# Fitting a nanobody to a DUF2203 protein from Vulgatibacter

The surface this nanobody covered on its target, a DUF2203 domain-containing protein from Vulgatibacter, was mostly helical, with some strand and loop alongside. It mixed aliphatic side chains with charged ones, chiefly arginine and glutamate.

Target sequence: MPSRLFSQSEANSLVPTLQLSFATISEMRSGVEELLADLASGDPTRIAGILRGEEPVPPGEEPRIEKLQSLIVELGEAVESVVAQGVIIQELDPGMVDFPSLFDGRVVLLSWQYGEHAVEYFHELDDGFESRAPLPDAHPVLH

Starting nanobody: QVQLQESGGGLVQPGGSLRLSCAASGTRLRIGLMGWYRQAPGKERELVASIFNGIFTAYAESVEGRFTISRDNVKNTLYLQMNSLKPEDTAMYYCRDEMEASWGQGTQVTVSS

A model of the two together, with the target as the first chain:
């Protein structure tokens, strides 16, 4: 069960904040990707063990591990700030978000992708984001 | 305590396909390192696939090109799509939340020769 249901108007009110949030998240994600590429050539289990303190940090990599830990915390906080609004993040890059909504007596997902000026699409709970269709509202969305 | 529950295992012929599911209770991280592991009889548990949601996926060499890890954030469910199954894929499969170091209960996959 979703914790919050949105009207289209409520979802649209979050768009300016979401634009800013996902710009920041994109920068943090790129930073994490770069550090991971520098540290471990393809062993995610070892990286997880290092971050949990269960594996030793490779000699000379301590500053990079410290920065990676800091970025993961910051990225997690940024993502949780978005999720705390009651939205569902489908992708971080491009930022793709679903808003649970009640539509014609059923729960659907209003959808928005980073860069879109408004929430204008929806999809069913059991469909993917790529299956979204225009909302059947003929009225223009005001900015 | 059970936070993760695997399903979708079973008996399948060589060359067949299965999709494993790992349901997480409650609202789990939208960013997190998750993994699928397997343990064949008499062998050590080994990593099969990992996903750091929104950042990367990685696979063991023995399954690359045949298995796909994915996540459904609406259902809070982790998947492992297993194609072109071989008898050596026979094992108990476990999901793991790497950040919490927690395991699921496992689901048996048997590929009969």
């Amino acid at each position: 069960m979703p914790s919050r249901l949105f009207s289209q108007s409520e979802a649209n009110s979050l768009v300016p904040t979401l634009q800013l949030s996902f710009a920041t998240i994109s920068e943090m994600r790129s930073g994490v990707e770069e550090l991971l590429a520098d540290l471990a050539s393809g062993d995610p289990t070892r990286i997880a063990g290092i971050l949990r303190g269960e594996e030793p940090v490779p000699p000379g990599e301590e500053p990079r591990i410290e920065k990676l830990q800091s970025l993961i915390v910051e990225l997690g906080e940024a993502v949780e700030s978005v999720v705390a609004q009651g939205v569902i993040i489908q992708e971080l890059d491009p930022g793709m978000v679903d808003f649970p909504s009640l539509f014609d007596g059923r729960v659907v997902l209003l959808s928005w992708q980073y860069g879109e000026h408004a929430v204008e699409y929806f999809h069913e709970l059991d469909d993917g984001f790529e299956s979204r269709a225009p909302l059947p509202d003929a009225h223009p969305v005001l900015h | 305590q059970v936070q993760l529950q695997e399903s979708g295992g079973g008996l399948v012929q060589p060359g067949g396909s299965l999709r494993l599911s790992c349901a997480a209770s409650g609202t789990r991280l939208r960013i997190g390192l998750m993994g699928w592991y397997r343990q064949a009889p008499g062998k050590e548990r080994e990593l099969v696939a990992s996903i750091f949601n929104g950042i990367f996926t990685a696979y063991a060499e023995s399954v690359e090109g045949r298995f796909t890890i994915s996540r459904d954030n609406v259902k809070n469910t982790l998947y492992l799509q297993m194609n072109s199954l071989k008898p050596e894929d026979t094992a108990m499969y476990y999901c793991r939340d790497e950040m919490e170091a927690s395991w699921g209960q496992g689901t048996q996959v048997t590929v009969s020769s």

Nothing was measured in a lab: a model predicted the structures, and each outcome was its assessment of the interface. Numbering runs sequentially along each chain and follows no antibody scheme. Every step edited the best nanobody so far, the incumbent, and was compared with it.

## Around the three CDR loops

Step 1 made Glu98Val in CDR3, trading an acid for a small branched hydrophobe. The starting nanobody could not be placed reliably on the target, so none of its residues had assignable partners. The modelled interaction got weaker. Placement stayed uncertain, leaving no contacts to explain why.

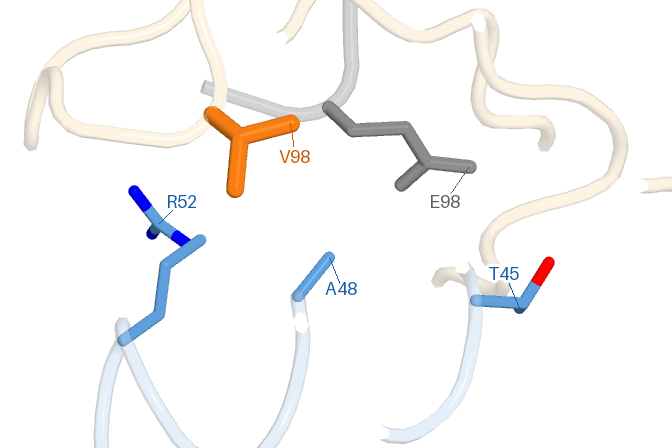
Glu98Val near target Thr45, Ala48 and Arg52, with the old side chain in gray, the new one in orange and target residues in blue. Dashes in these pictures mark polar contacts in a single prediction; some don't hold up in repeat predictions, and the text doesn't count them.

Step 2, Ile31Thr + Leu33Gln, made two CDR1 hydrophobes polar. The calculation disfavored the pair and again found no dependable pose. Losing nonpolar surface may have mattered, though that is a guess from chemistry alone.

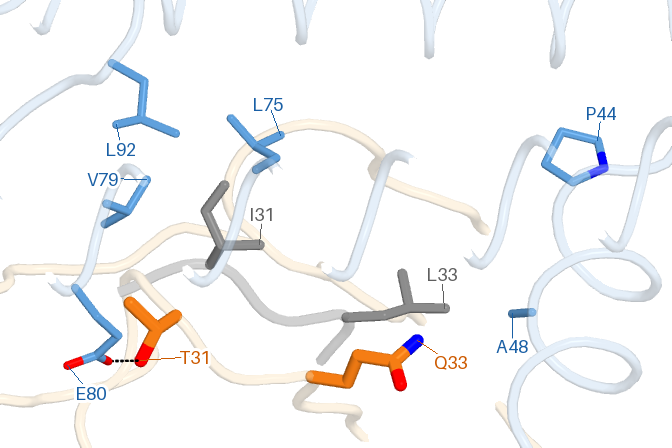
Ile31Thr + Leu33Gln, shown with target Pro44, Ala48, Leu75, Val79, Glu80 and Leu92.

Step 3, Leu29Ile + Ile31Lys + Ile55Leu, combined two isomer swaps with a new positive charge in CDR1. Predicted binding was reduced. The orientation remained unresolved, and no single edit could be blamed.

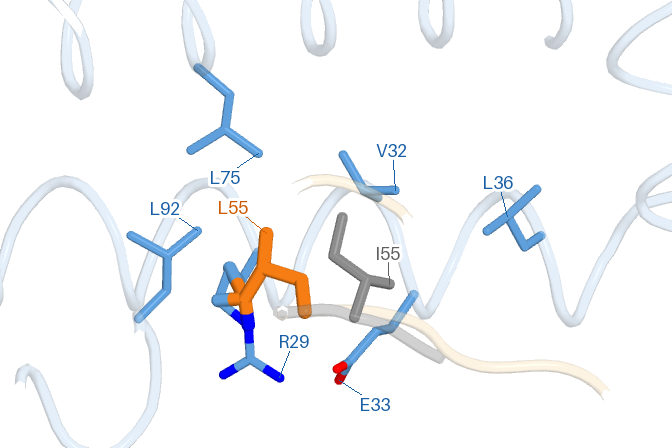
Ile55Leu, shown with target Arg29, Val32, Glu33 and Leu36.

Step 4 lengthened a small polar CDR2 residue into an acid with Ser50Glu. Predicted binding was essentially unchanged. No partner could be assigned to the glutamate, and the starting design remained the incumbent.

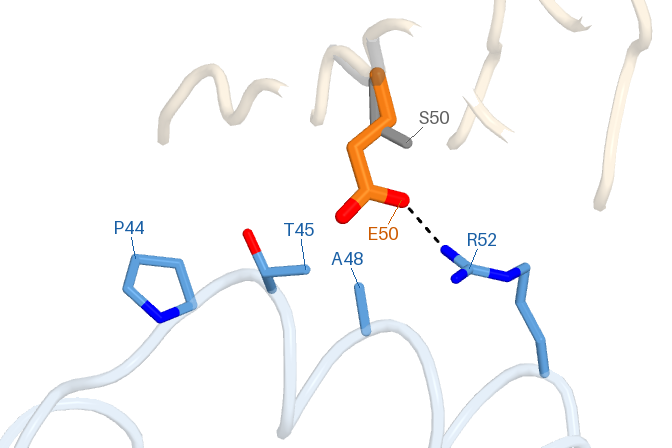
Ser50Glu near target Pro44, Thr45, Ala48 and Arg52, with the old binder laid onto the new pose.

Step 5, Arg30Ile + Ile31Phe + Phe52Asn, made CDR1 greasier while taking an aromatic ring out of CDR2. This variant was expected to be a weaker binder. Without a trustworthy pose, the cause stayed open.

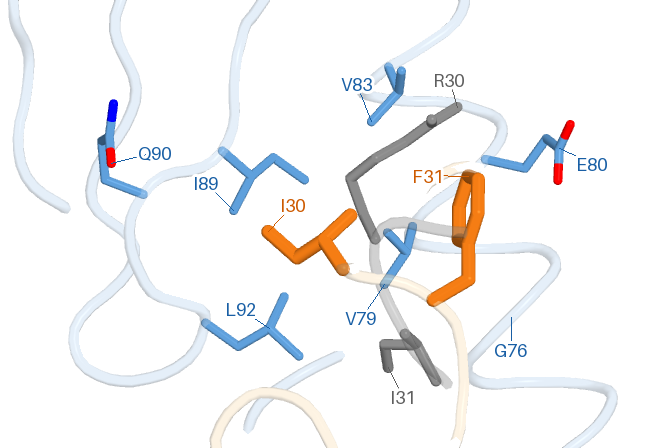
Arg30Ile + Ile31Phe, shown with target Val79, Glu80, Val83, Ile89 and Leu92.

Step 6 replaced a long, charged CDR1 side chain with a compact hydrophobe, Arg28Ile. The modelled interaction got stronger, and this became the incumbent. The nanobody now had a definite pose, yet Ile28 made no consistent contact with the target. Removing the arginine may have mattered more than adding the isoleucine, but the contacts did not settle that.

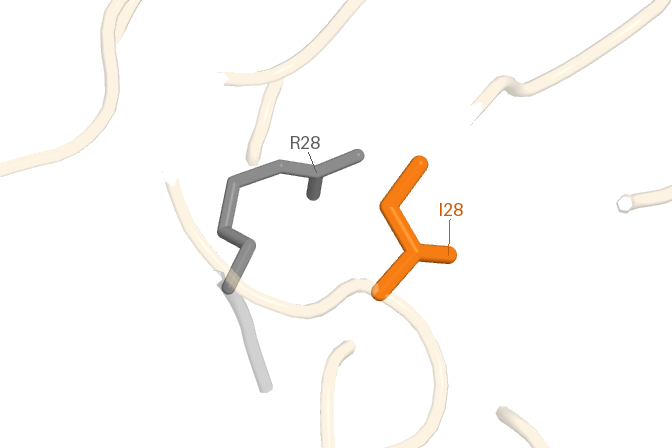
Arg28Ile, with the old binder laid onto the new pose and no target residue near enough to draw.

## The target's helices and neighboring strand

Step 7 was Leu29Trp + Ile55Trp. In the incumbent, binder Leu29 rested on target Ile89, while Ile55 lay against target Arg29, Val32 and Glu33. The pair was expected to hurt binding. The pose became uncertain again, perhaps because at least one site could not accommodate a bulky indole ring.

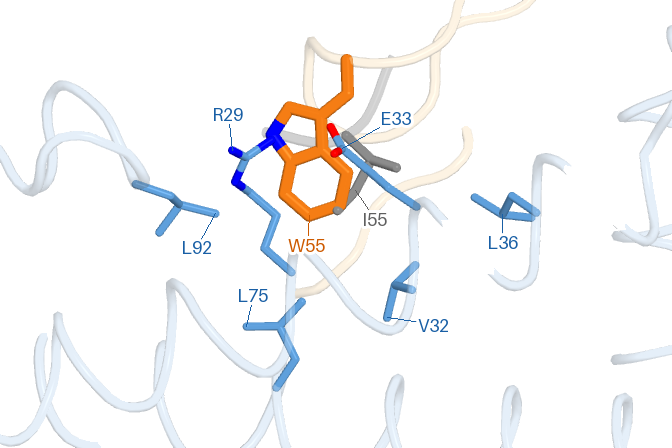
Ile55Trp, shown with target Arg29, Val32, Glu33 and Leu36.

Step 8 made Asn53Leu + Glu98Tyr. Binder Asn53 had only grazed target Leu92, whereas Glu98 held target Arg52 through a salt bridge and a backbone hydrogen bond. The modelled interaction got much weaker, and no reliable pose survived. Losing the acid opposite that arginine was a plausible cause, although the two edits were not separated.

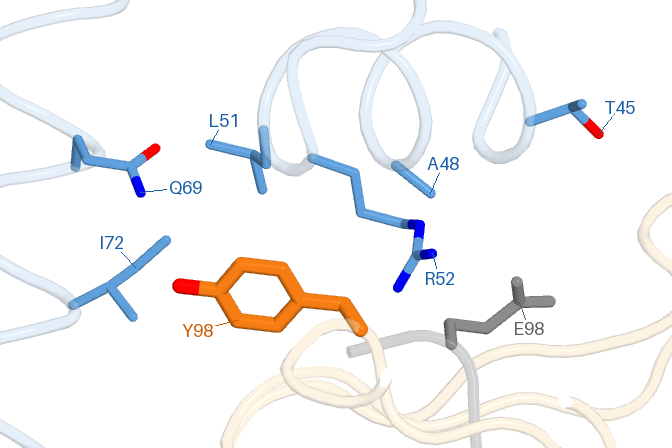
Glu98Tyr, shown with target Thr45, Ala48, Leu51, Arg52 and Ile72.

Step 9 was Arg30Lys + Phe52Leu + Ala58Trp. Binder Arg30 had leaned on target Glu80 and formed a salt bridge with it, Phe52 sat against target Leu36 and Ile72, and Ala58 brushed target Pro44. The calculation disfavored the combination and could no longer place the nanobody with confidence. Since lysine kept the charge, the lost phenyl ring or the added bulk at position 58 seemed likelier causes, though neither was isolated.

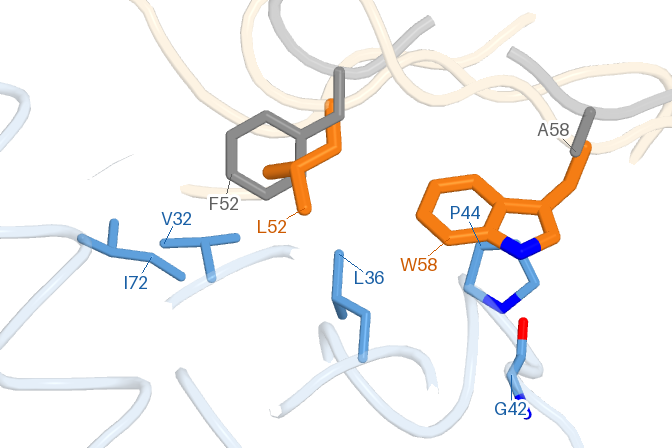
Phe52Leu + Ala58Trp, shown with target Val32, Leu36, Gly42, Pro44 and Ile72.

Step 10, Arg30Met + Gly54Asp, changed the arginine paired with target Glu80 and a CDR2 glycine whose backbone hydrogen-bonded to target Arg29. Predicted binding was greatly improved, and both edits were carried forward.

The pose shifted. Met30 settled on target Ile89 and Leu92, and Asp54 formed a salt bridge with target Arg29, despite lying near the like charge of target Glu91. Elsewhere, binder Leu47 met target Thr45, Phe56 met target Ile47, and Asn53 gained a hydrogen bond to target Arg29. Hydrogen bonds from binder Asn73 to the backbone of target Ile89, and from the binder Glu98 backbone to target Arg52, were lost. A flexible hydrophobe on an aliphatic patch and an acid beside an arginine both made chemical sense, so either or both may have driven the gain.

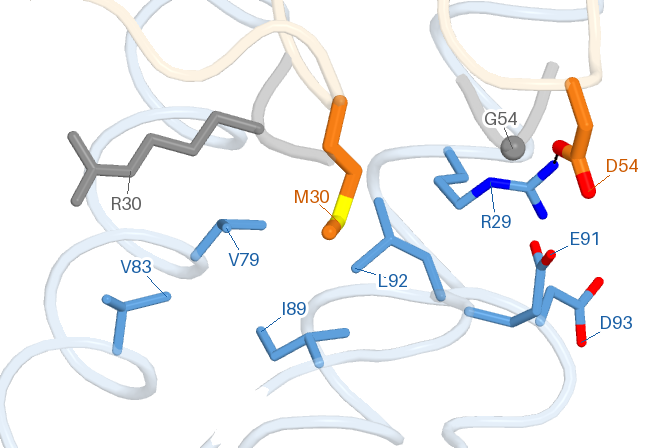
Arg30Met + Gly54Asp, shown with target Arg29, Ile89, Glu91 and Leu92.

## CDR2 against the target from Arg29 to Pro44

Step 11, Ala58Ser, added a hydroxyl to the methyl group now resting on target Pro44. The edit was expected to hurt. Ser58 kept no stable contact, and binder Arg96 stopped packing against target Arg52. A proline ring offers a hydroxyl no hydrogen-bond partner, which probably made alanine the better match.

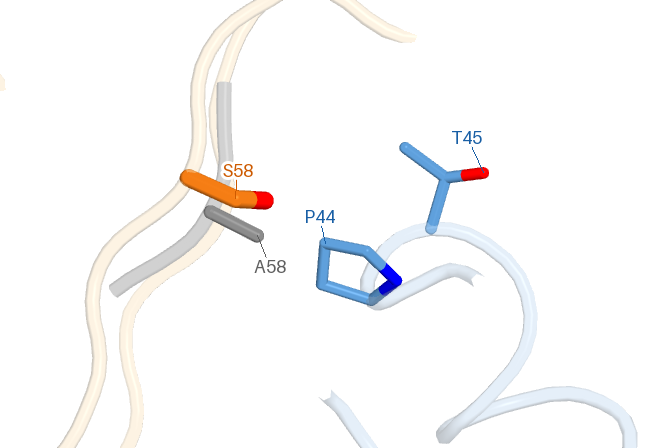
Ala58Ser beside target Pro44 and Thr45.

Step 12 made Ile55Met + Phe56Leu. Binder Ile55 had touched target Val32 and Glu33, and Phe56 had spanned target Leu36, Pro44 and Ile47. The modelled interaction got weaker. Met55 kept the isoleucine's partners and added target Arg29, but Leu56 reached only Leu36. Binder Leu47, Arg96 and Glu98 also came away from target Thr45, Arg52 and Ala48, respectively. The pattern suggested that leucine could not cover the same ground as the ring, though the methionine may have contributed.

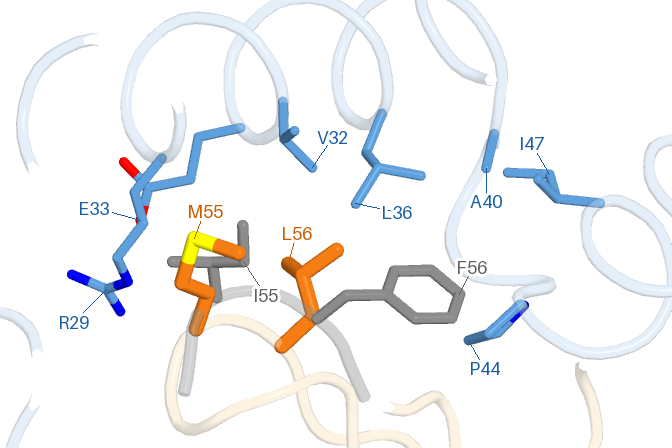
Ile55Met + Phe56Leu, shown with target Arg29, Val32, Glu33, Leu36, Pro44 and Ile47.

Step 13, Leu33Val + Ile55Leu, shortened the CDR1 residue lying on target Ala48 and reshaped the CDR2 residue on target Val32 and Glu33. The result was expected to be a weaker binder. Leu55 kept the same neighbors, while Val33 scarcely reached Ala48. Binder Phe56 lost target Ile47, and Arg96 lost target Arg52. Valine's shorter reach was one possible explanation.

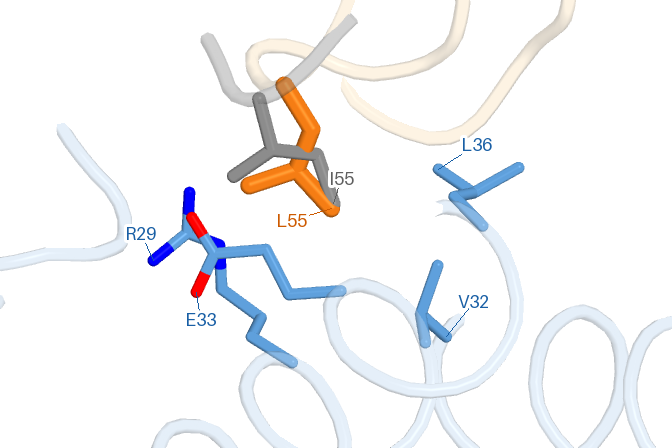
Ile55Leu beside target Arg29, Val32, Glu33 and Leu36.

Step 14 made Ile55Leu alone, at the same contact with target Val32 and Glu33. Predicted binding was reduced, so the design from step 10 remained the incumbent. Leucine touched the same residues, and the contacts did not explain the difference. It did mean that the previous loss could not simply be assigned to Val33.

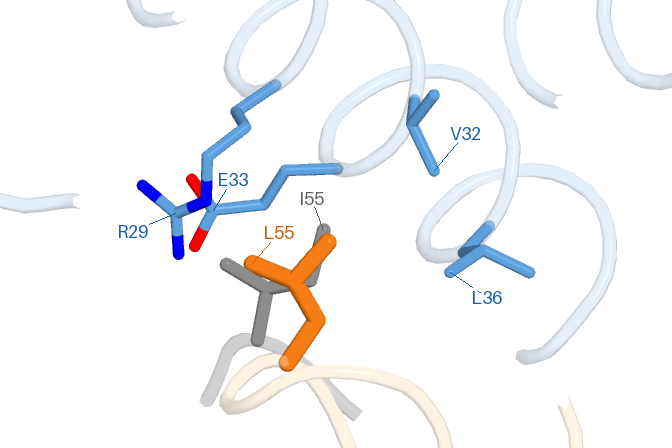
Ile55Leu, shown with target Arg29, Val32, Glu33 and Leu36.

## CDR2 and CDR3 around target Arg52 and Ile72

Step 15 was Asn53Leu + Met99Phe. Binder Asn53 had hydrogen-bonded to target Arg29, and Met99 in CDR3 had rested on target Leu51. The calculation favored the pair, which passed into the incumbent.

Leu53 lay against target Leu75, and Phe99 against target Ala48 and Ile72. Binder Ile28 now reached target Val83, Asp54 packed along target Arg29, and Leu33 moved from target Ala48 to Pro44. Binder Ile55 and Phe56 gave up target Val32 and Ile47, respectively. Covering more nonpolar helix surface probably outweighed the lost hydrogen bond, though neither edit could take sole credit. Asn53Leu had also been part of the large loss in step 8, with a different companion edit and before the pose shifted.

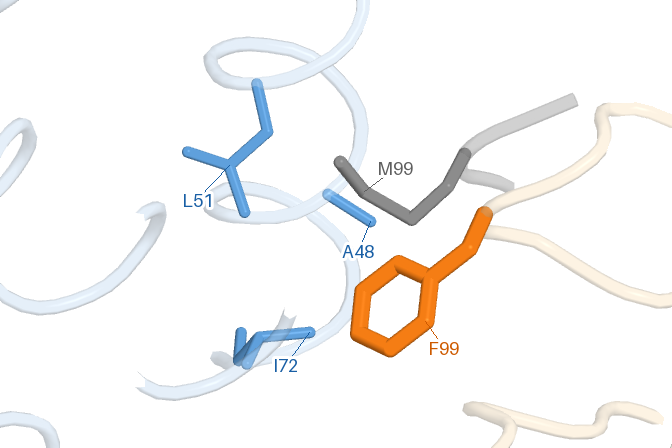
Met99Phe beside target Ala48, Leu51 and Ile72.

Step 16 made Ser50Glu + Ile55Leu + Glu100Lys. Binder Ser50 had only skimmed target Thr45, Ile55 now lay on target Arg29 and Glu33, and Glu100 had no regular partner. Predicted binding was improved, and all three edits were kept.

Glu50 formed a salt bridge with target Arg52, Leu55 spread across target Arg29, Val32, Glu33 and Leu36, and Lys100 found no lasting contact. Binder Ile31 gained target Glu80, and Phe56 gained target Thr45 and Ala48. Binder Arg96 no longer sat near the like charge of target Arg52. In exchange, Leu33 left target Pro44, and a backbone hydrogen bond from Glu98 to target Arg52, present again in the incumbent, was lost.

Better charge pairing around that arginine was a reasonable explanation, but the edits were not separated. Made alone in earlier designs, Ser50Glu had been neutral and Ile55Leu disfavored, so their value may have depended on the surrounding residues and pose.

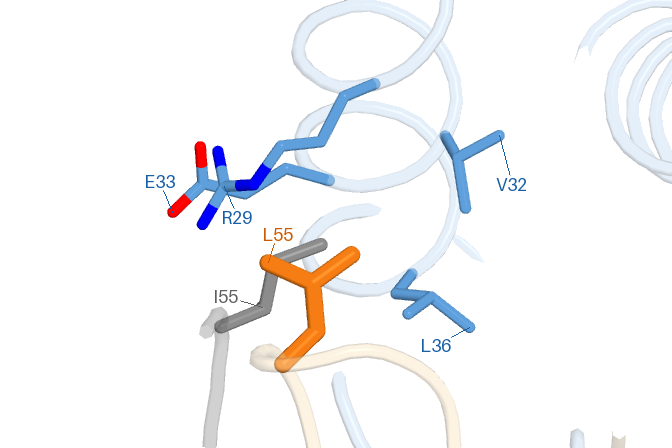
Ile55Leu, drawn with target Arg29, Val32, Glu33 and Leu36.

## The whole interface

The design from step 16 was the best overall, with a confidently modelled interface, and was expected to be a much stronger binder than the start. It carried Arg28Ile + Arg30Met + Ser50Glu + Asn53Leu + Gly54Asp + Ile55Leu + Met99Phe + Glu100Lys.

Final nanobody: QVQLQESGGGLVQPGGSLRLSCAASGTILMIGLMGWYRQAPGKERELVAEIFLDLFTAYAESVEGRFTISRDNVKNTLYLQMNSLKPEDTAMYYCRDEFKASWGQGTQVTVSS

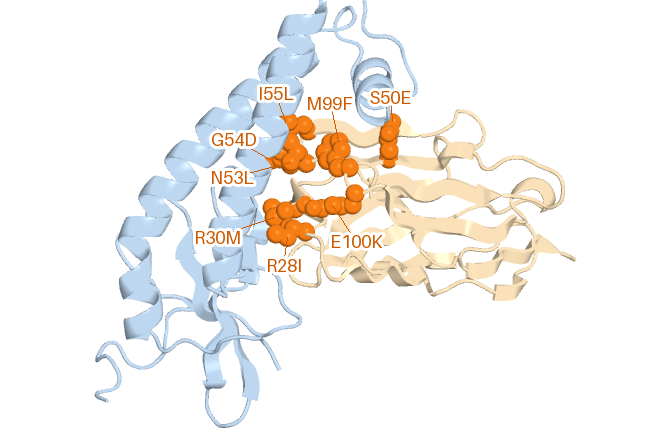
The final complex, with the target in pale blue, the binder in pale orange and side chains that differ from the start as orange spheres.

The predictions favored a broad hydrophobic face with acids placed opposite the target's arginines. In CDR1, that meant aliphatic Ile28 and Ile31 on the target helix around Val79 and Glu80, Met30 on target Ile89 and Leu92, and Leu33 on target Ala48. Binder Phe52, Leu53 and Phe99 together covered target Val32, Leu36, Leu51, Ile72 and Leu75, while the ring of Phe56 lay over target Pro44, Thr45 and Ala48. Position 55 suited a medium aliphatic residue, with the choice of isomer apparently depending on context.

The favored polar arrangement put Asp54 against target Arg29 and Glu50 against target Arg52, with Glu98 also resting on the latter. Framework residues Asn73 and Val74 met the target strand around Gln90.

The calculation disfavored serine at binder position 58, along with combinations that made 31 polar, put tryptophans at 29 and 55, shortened 33, or removed the rings at 52 or 56. Both variants that replaced Glu98 were also predicted to bind more weakly. Most of these warnings came from grouped edits, so they apply most firmly to those combinations.